# Editing a minibinder against an AbiEii/AbiGii toxin family protein

The target, a nucleotidyl transferase of the AbiEii/AbiGii toxin family from Sphingomonadales (possibly one domain of it): MTEVPTLAVARTFWEKVTILHALHHNGKLREGMSRHYYDVLMLDQAGITNEAMGRIDLLEQVVHNKSLMFADRSASYDTAVVGTLRLSPDGATWEKLERDYGAMSEMFMAAPPKFEALMKGLAAIEGTINGR

The starting 64-residue minibinder: DHHFSAEELIERIVALRQKHRPGLDADEIRSVLSQYSHDVLVEVLAAARQGDFDGVQDVLDDQL

Predicted complex (target, then binder):
């Protein structure tokens, strides 16, 4: 049996963080995207944030690859760097995200964190990855 | 679009992306796209034909 490499998990962390960052800037929430917020919290609780911070080159690769495929600068990938990453939605998106999370958590989770706890956890992760 | 091989799908996506944003490195775009399944590439091509490159990224992000 082959175990999943630590590099793959750290890369996944950065891939999801950059989704959250884009949503902060463009507000283009689609159904089910609240899972990415939850997944970042779960990865952090598993200790992956610290591993991902040792691999900032993976963040750079992720941003580069996404920039190849995006036409729209509203995702703000030029600020998707340590120091300026955004994991929380802006105010206009907050209520949409809360509704999406409510629907997702009721359908797929036995004991989900409250939305407020999820957002508090993400604010803490944001502080960690930006050096605050 | 399910009639095309993965390679044919990739080449069509590359051409549309470069038409949308000239100057991008085709080999880099191929490298990114080569990691996705045929079904994903079909969806990506459909979005690219609409000129919806935010939609392309949405399809790719949905694999996560």
């Amino acid at each position: 049996m082959t175990e999943v490499p630590t590099l793959a998990v750290a890369r996944t962390f950065w891939e999801k963080v950059t989704i959250l960052h884009a949503l902060h800037h463009n507000g283009k929430l689609r159904e089910g995207m609240s899972r990415h917020y939850y997944d970042v919290l779960m990865l952090d609780q598993a200790g992956i944030t610290n591993e991902a911070m040792g691999r900032i080159d993976l963040l750079e690769q992720v941003v580069h690859n996404k920039s190849l495929m995006f036409a729209d600068r509203s995702a703000s990938y030029d600020t998707a760097v340590v120091g300026t990453l955004r994991l929380s939605p802006d105010g206009a998106t907050w209520e949409k995200l809360e509704r999406d999370y409510g629907a997702m958590s009721e359908m797929f989770m036995a004991a989900p964190p409250k939305f407020e706890a999820l957002m508090k956890g993400l604010a803490a992760i944001e502080g960690t990855i930006n050096g605050r | 679009d399910h009639h095309f091989s993965a390679e044919e799908l990739i080449e069509r996506i590359v051409a549309l992306r470069q038409k949308h944003r000239p100057g991008l490195d085709a080999d880099e775009i191929r490298s990114v796209l080569s990691q996705y399944s045929h079904d994903v590439l079909v969806e990506v091509l459909a979005a690219a034909r609409q000129g919806d490159f935010d939609g392309v990224q949405d399809v790719l992000d949905d694999q996560l």

The site centred on the target's His64 to Ala71 stretch, where Leu68, Met69 and Phe70 offered a hydrophobic surface. Binder Arg17, on helix 1, hydrogen-bonded to the backbone there, while helix 2 lay against the side chains. Binder helix 4 also presented several aspartates to the target's Lys28, Arg30, Arg35 and Lys66, and the binder's C-terminus reached target Glu15 and Lys16.

All structures and binding outcomes here were predicted by computer, and none was measured. Each variant was built on the baseline, meaning the best design up to that point.

## 1. Glutamine 57 to tyrosine

Against the baseline, glutamine 57 to tyrosine gave far weaker predicted binding. The glutamine, on binder helix 4, had rested against target Lys66 and Phe70. Tyrosine kept both contacts, added packing with target Tyr77, and hydrogen-bonded to Lys66 and Tyr77. Those gains did not explain the result, though the rigid ring may have been awkward to accommodate. Glutamine stayed.

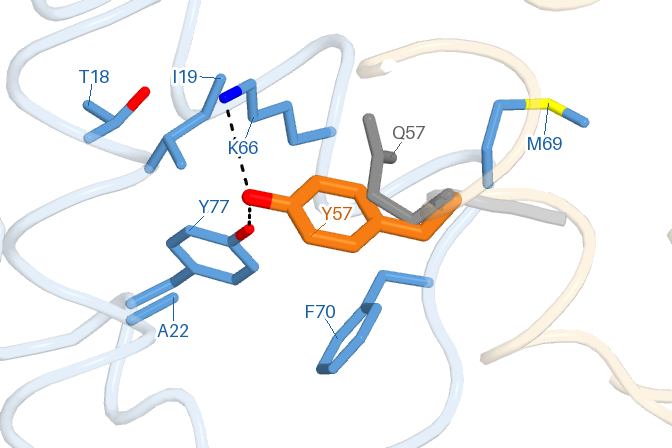
Glutamine 57 (gray) to tyrosine (orange), with target residues including Lys66, Phe70 and Tyr77 in blue. In every panel, a dashed line is a polar contact in that particular model; only those that persist from model to model count as bonds in the text.

## 2. Leucine 24 to tryptophan

With leucine 24 to tryptophan, the binder's modelled grip loosened. This loop leucine had only grazed target Leu68, whereas tryptophan lay against both Ser67 and Leu68. Elsewhere, binder Arg17 traded its hydrogen bond to the target's Phe70 backbone for one to Met69, suggesting that the bulky ring shifted how the binder sat. The edit was dropped.

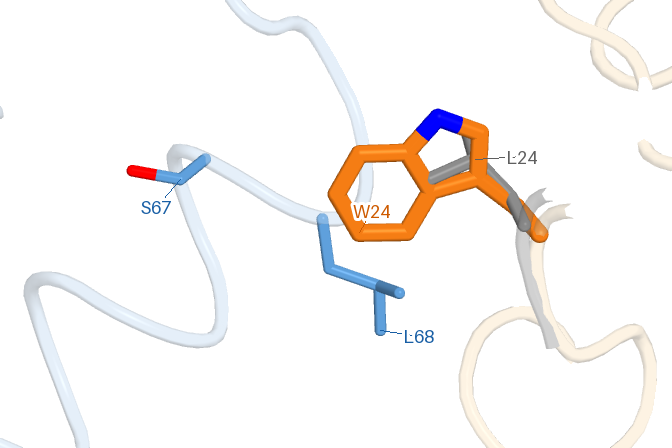
Leucine 24 to tryptophan, beside target Ser67 and Leu68.

## 3. Isoleucine 29 to valine

Isoleucine 29 to valine amounted to a downgrade in predicted binding. From binder helix 2, isoleucine had reached target Leu68 and Met69, while valine, one carbon smaller, reached only Met69. Poorer coverage of that hydrophobic patch was a plausible cause, although binder Asp62 also lost a backbone hydrogen bond with target Arg35. Isoleucine was retained.

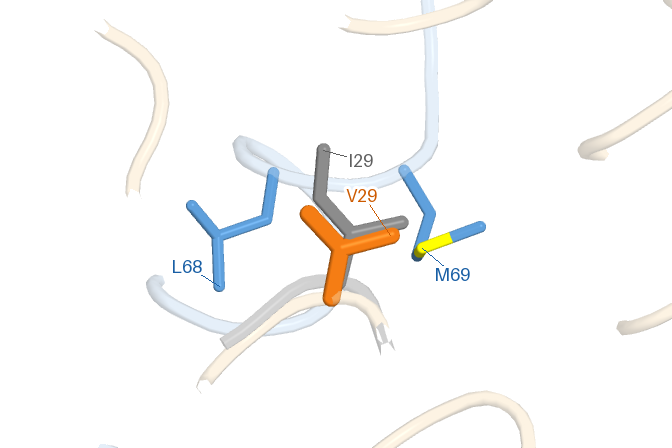
Isoleucine 29 to valine, with target Leu68 and Met69.

## 4. Aspartate 58 to leucine

Aspartate 58 to leucine was predicted to make a looser binder than the baseline. On helix 4, the aspartate had held target Arg30 through packing, a salt bridge and a backbone hydrogen bond. Leucine touched target Lys28 and Arg30 but made neither polar interaction. Nonpolar contact was probably a poor substitute for charge pairing, and the baseline stood.

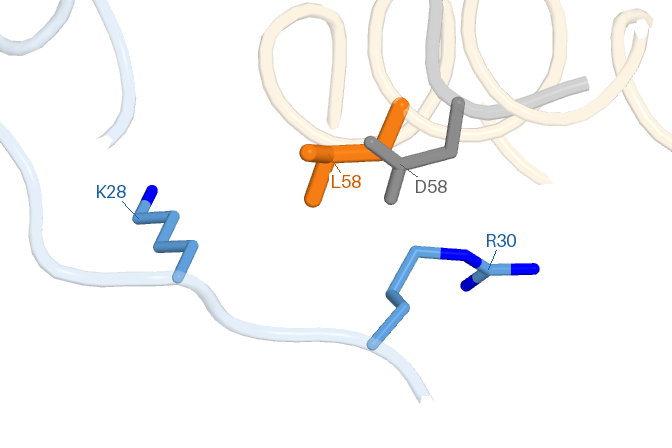
Aspartate 58 to leucine, near target Lys28 and Arg30.

## 5. Glutamine 57 to glutamate

The edit was glutamine 57 to glutamate, and what followed was enhanced computed binding. Glutamate kept the contact with target Phe70, turned simple packing against Lys66 into a salt bridge, and hydrogen-bonded to Tyr77. Adding a negative charge with almost no change in shape apparently outweighed any repulsion from nearby target Asp72. This variant became the baseline.

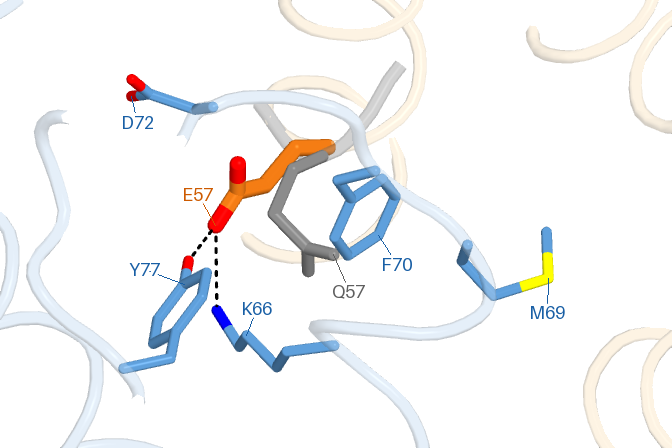
Glutamine 57 to glutamate, among target Lys66, Phe70, Asp72 and Tyr77.

## 6. Aspartate 61 to glutamate

Next to the new baseline, aspartate 61 to glutamate was far weaker in predicted binding. Both acids, on binder helix 4, touched target Ile19 and paired with Lys66. However, binder Glu57 lost its own salt bridge to that lysine, and binder Arg17 stopped packing against target Phe70. The extra methylene may have disturbed a closely fitted arrangement, so conserving charge was insufficient. Aspartate stayed.

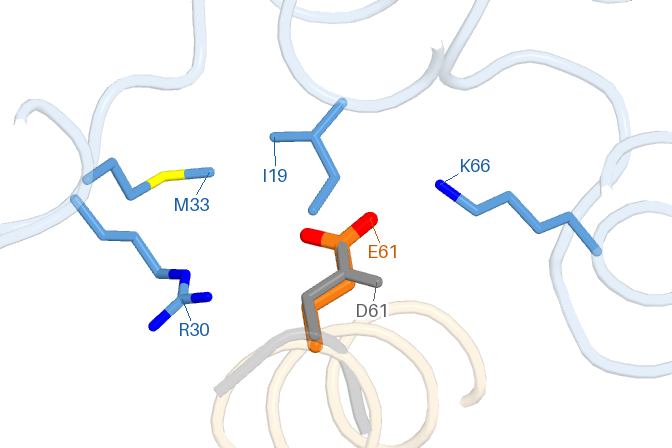
Aspartate 61 to glutamate, with target Ile19, Arg30, Met33 and Lys66.

## 7. Aspartate 58 to valine

The predicted hold on the target slackened with aspartate 58 to valine. Valine still touched target Arg30 but could not pair with its charge, which was the likeliest cost. The salt bridge from binder Glu57 to target Lys66 also disappeared, and valine's branched shape is generally a poor fit for helices. The edit was discarded.

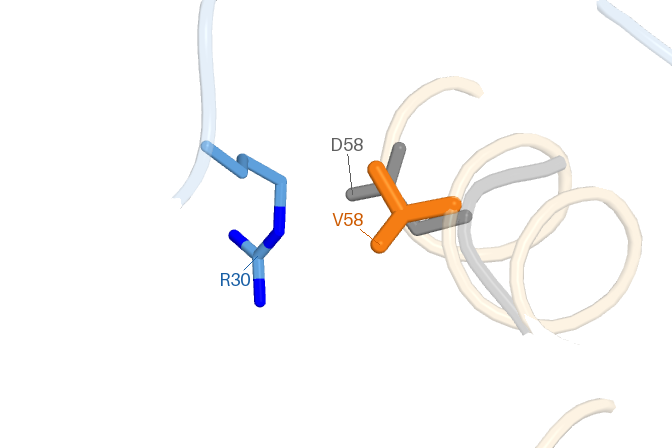
Aspartate 58 to valine, beside target Arg30.

## 8. Aspartate 61 to leucine

Aspartate 61 to leucine counted as a large downgrade to computed binding. The aspartate had combined contact with target Ile19 and a salt bridge to Lys66, which leucine's uncharged side chain could not form. The variant could not be placed reliably on the target, so there were no new contacts to interpret. The baseline was unchanged.

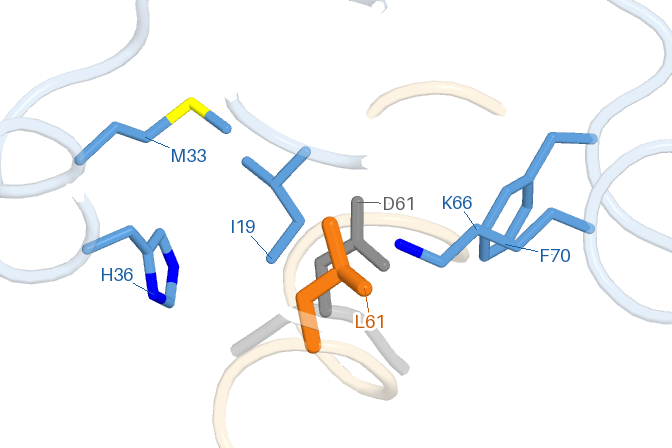
Aspartate 61 to leucine, with target residues including Ile19, His36 and Lys66.

## 9. Aspartate 58 to leucine, with Glu57 present

Aspartate 58 to leucine, now on the Glu57 baseline, again made for a looser binder in the prediction. Leucine kept contact with target Arg30 and gave up the salt bridge. The same result in both backgrounds, together with the valine variant, pointed to charge as the useful feature of binder Asp58, which was kept.

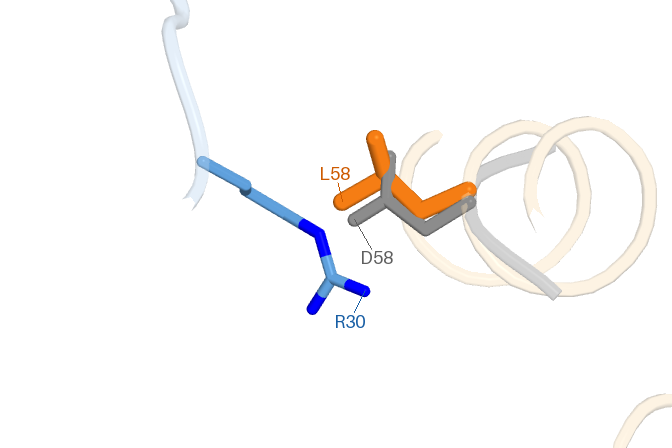
Aspartate 58 to leucine, next to target Arg30.

## 10. Aspartate 54 to tryptophan

Changing aspartate 54 to tryptophan brought a severe impairment of modelled binding. This helix 4 aspartate had paired with target Lys28 while sitting near the like-charged Asp72. Tryptophan lay against both, removing the repulsion along with the salt bridge. Binder Leu24 and Ile29 also came off target Leu68, and binder Glu57 lost its pairing with target Lys66, so the large ring may have unsettled the wider interface. It was not carried forward.

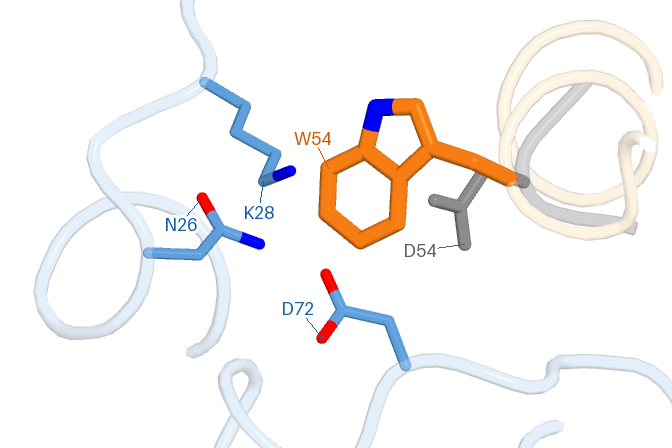
Aspartate 54 to tryptophan, near target Asn26, Lys28 and Asp72.

## 11. Glutamate 57 to methionine

Compared with the baseline, glutamate 57 to methionine came out weaker in predicted binding. Methionine rested against target Lys66 and Phe70, much as the original glutamine had, but lacked the salt bridge to Lys66 and the hydrogen bond to Tyr77. Filling the space seemed to be only part of the job. Glutamate remained.

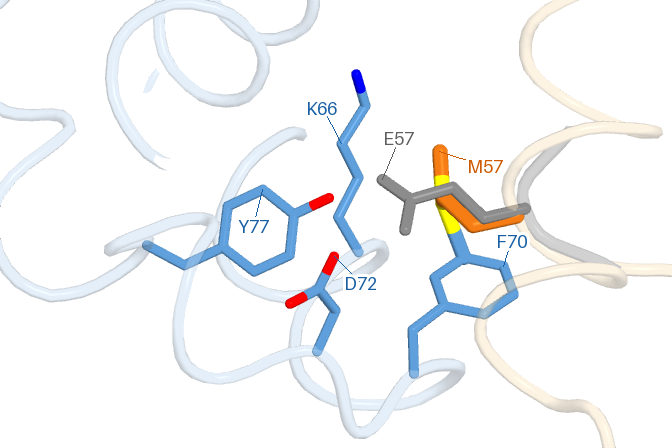
Glutamate 57 to methionine, among target Lys66, Phe70, Asp72 and Tyr77.

## 12. Leucine 60 to methionine

With leucine 60 to methionine, the computed grip neither tightened nor loosened appreciably. Both side chains reached from binder helix 4 to target Phe70, suggesting that either medium-sized hydrophobic residue could serve against the ring. With no clear gain, the baseline kept leucine.

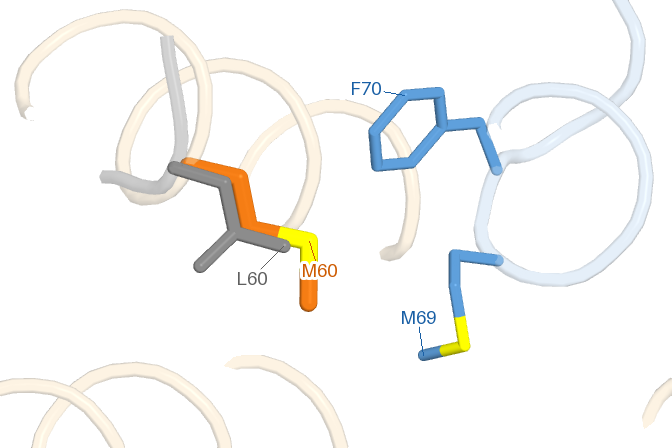
Leucine 60 to methionine, beside target Met69 and Phe70.

## 13. Glutamate 28 to methionine

Glutamate 28 to methionine was a major downgrade to predicted binding. On binder helix 2, glutamate had hydrogen-bonded to target His64 while leaning on Leu68. Methionine touched target Asn65 and Leu68 but gave up that bond. Binder Arg17 also lost both its packing and its backbone hydrogen bond with target Phe70, so the glutamate may have helped align this side of the interface. It stayed.

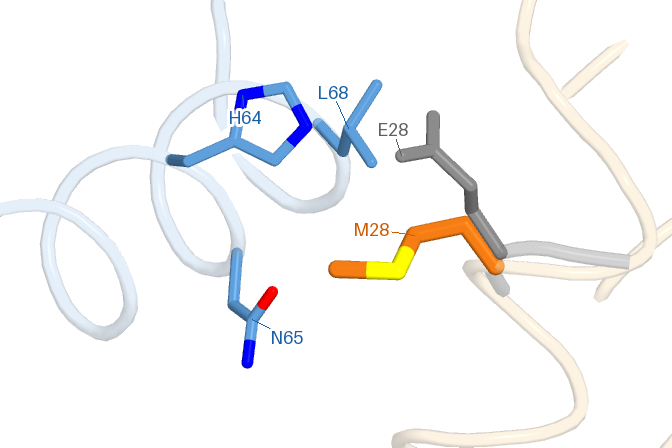
Glutamate 28 to methionine, with target His64, Asn65 and Leu68.

## 14. Aspartate 61 to alanine

Aspartate 61 to alanine yielded a binder predicted to be far looser than the baseline. Alanine only brushed target Ile19 and His36 and made no salt bridge to Lys66. Binder Arg17 lost hold of target Phe70, as did binder Leu24 of target Leu68. Taken with glutamate and leucine, this suggested that the position needed both negative charge and aspartate's short reach. The edit was dropped.

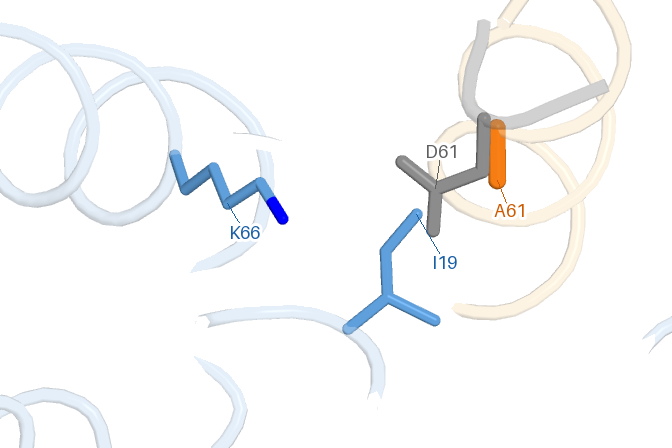
Aspartate 61 to alanine, near target Ile19 and Lys66.

## 15. Leucine 24 to methionine

The edit of leucine 24 to methionine led to impaired binding in the prediction. Either loop residue contacted target Leu68, so the local packing explained little. Further away, binder Arg21 gained contact with target Ala71, but binder Arg17 lost its hydrogen bond and packing with target Phe70, and binder Glu28 came off Leu68. Tryptophan here had cost the same Arg17 bond, a possible common cause. Leucine was retained.

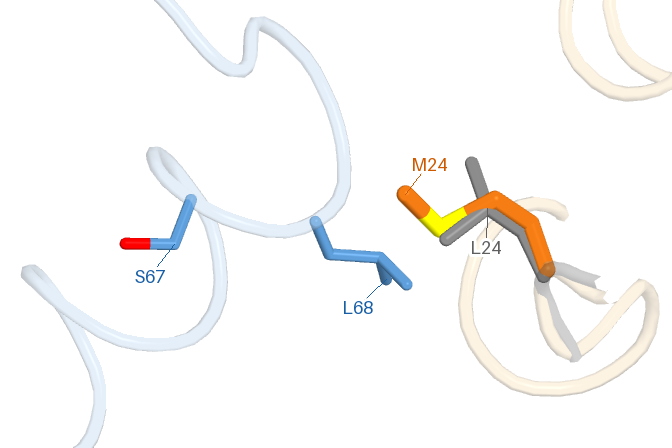
Leucine 24 to methionine, beside target Ser67 and Leu68.

## 16. Leucine 64 to valine

Set against the baseline, leucine 64 to valine gave stronger predicted binding. At the binder's C-terminus, leucine had touched target Glu15 and made a backbone hydrogen bond with Lys16. Valine kept both and added packing against Lys16 and Ile19, perhaps because its compact side chain settled closer to the target helix. Binder Asp58 regained its backbone hydrogen bond with target Arg30, although binder Glu57 lost its salt bridge to target Lys66. This variant became the baseline.

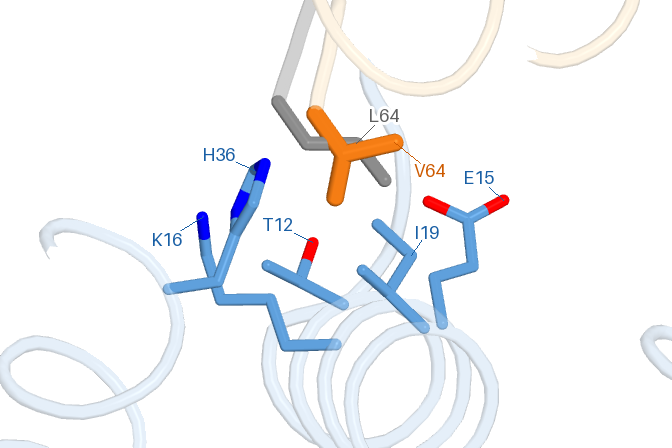
Leucine 64 to valine, with target Thr12, Glu15, Lys16, Ile19 and His36.

## The resulting design

The best design combined glutamine 57 to glutamate with leucine 64 to valine. It was predicted to bind far better than the start, and its interface was modelled with confidence.

Its sequence: DHHFSAEELIERIVALRQKHRPGLDADEIRSVLSQYSHDVLVEVLAAARQGDFDGVEDVLDDQV

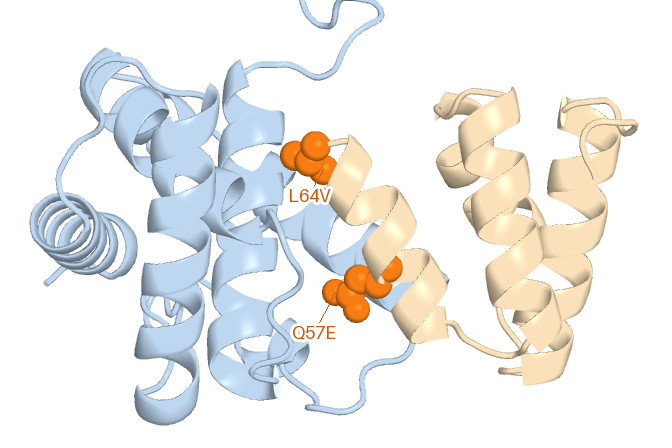
The final complex, with the target pale blue, the binder pale orange, and the edited Glu57 and Val64 side chains as orange spheres.

## What this target wanted from a binder

The predictions favored an acidic face on binder helix 4. Asp61, paired with target Lys66, tolerated none of the replacements tried, even glutamate. Asp58 did better against target Arg30 than leucine or valine, and Asp54 did far better than tryptophan, although its salt-bridge partner ended up being target Arg73. Glutamate was the best residue tried at binder position 57, but no single bond accounted for that: its salt bridge was absent from the final model, and tyrosine had also hydrogen-bonded to target Tyr77.

Around the target's Leu68 to Phe70 patch, the predictions favored binder Leu24, Ile29 and either leucine or methionine at 60, with Glu28 hydrogen-bonding to target His64. Compact valine suited the C-terminus. Binder Arg17, bonded to the target backbone, and binder Asp62, paired with target Arg30 and Arg35, looked worth preserving, though neither was edited.

The edits to avoid, by these predictions, were trading interface acids for nonpolar residues, lengthening binder Asp61, and placing large aromatic rings at binder positions 24, 54 or 57, even where they added contacts.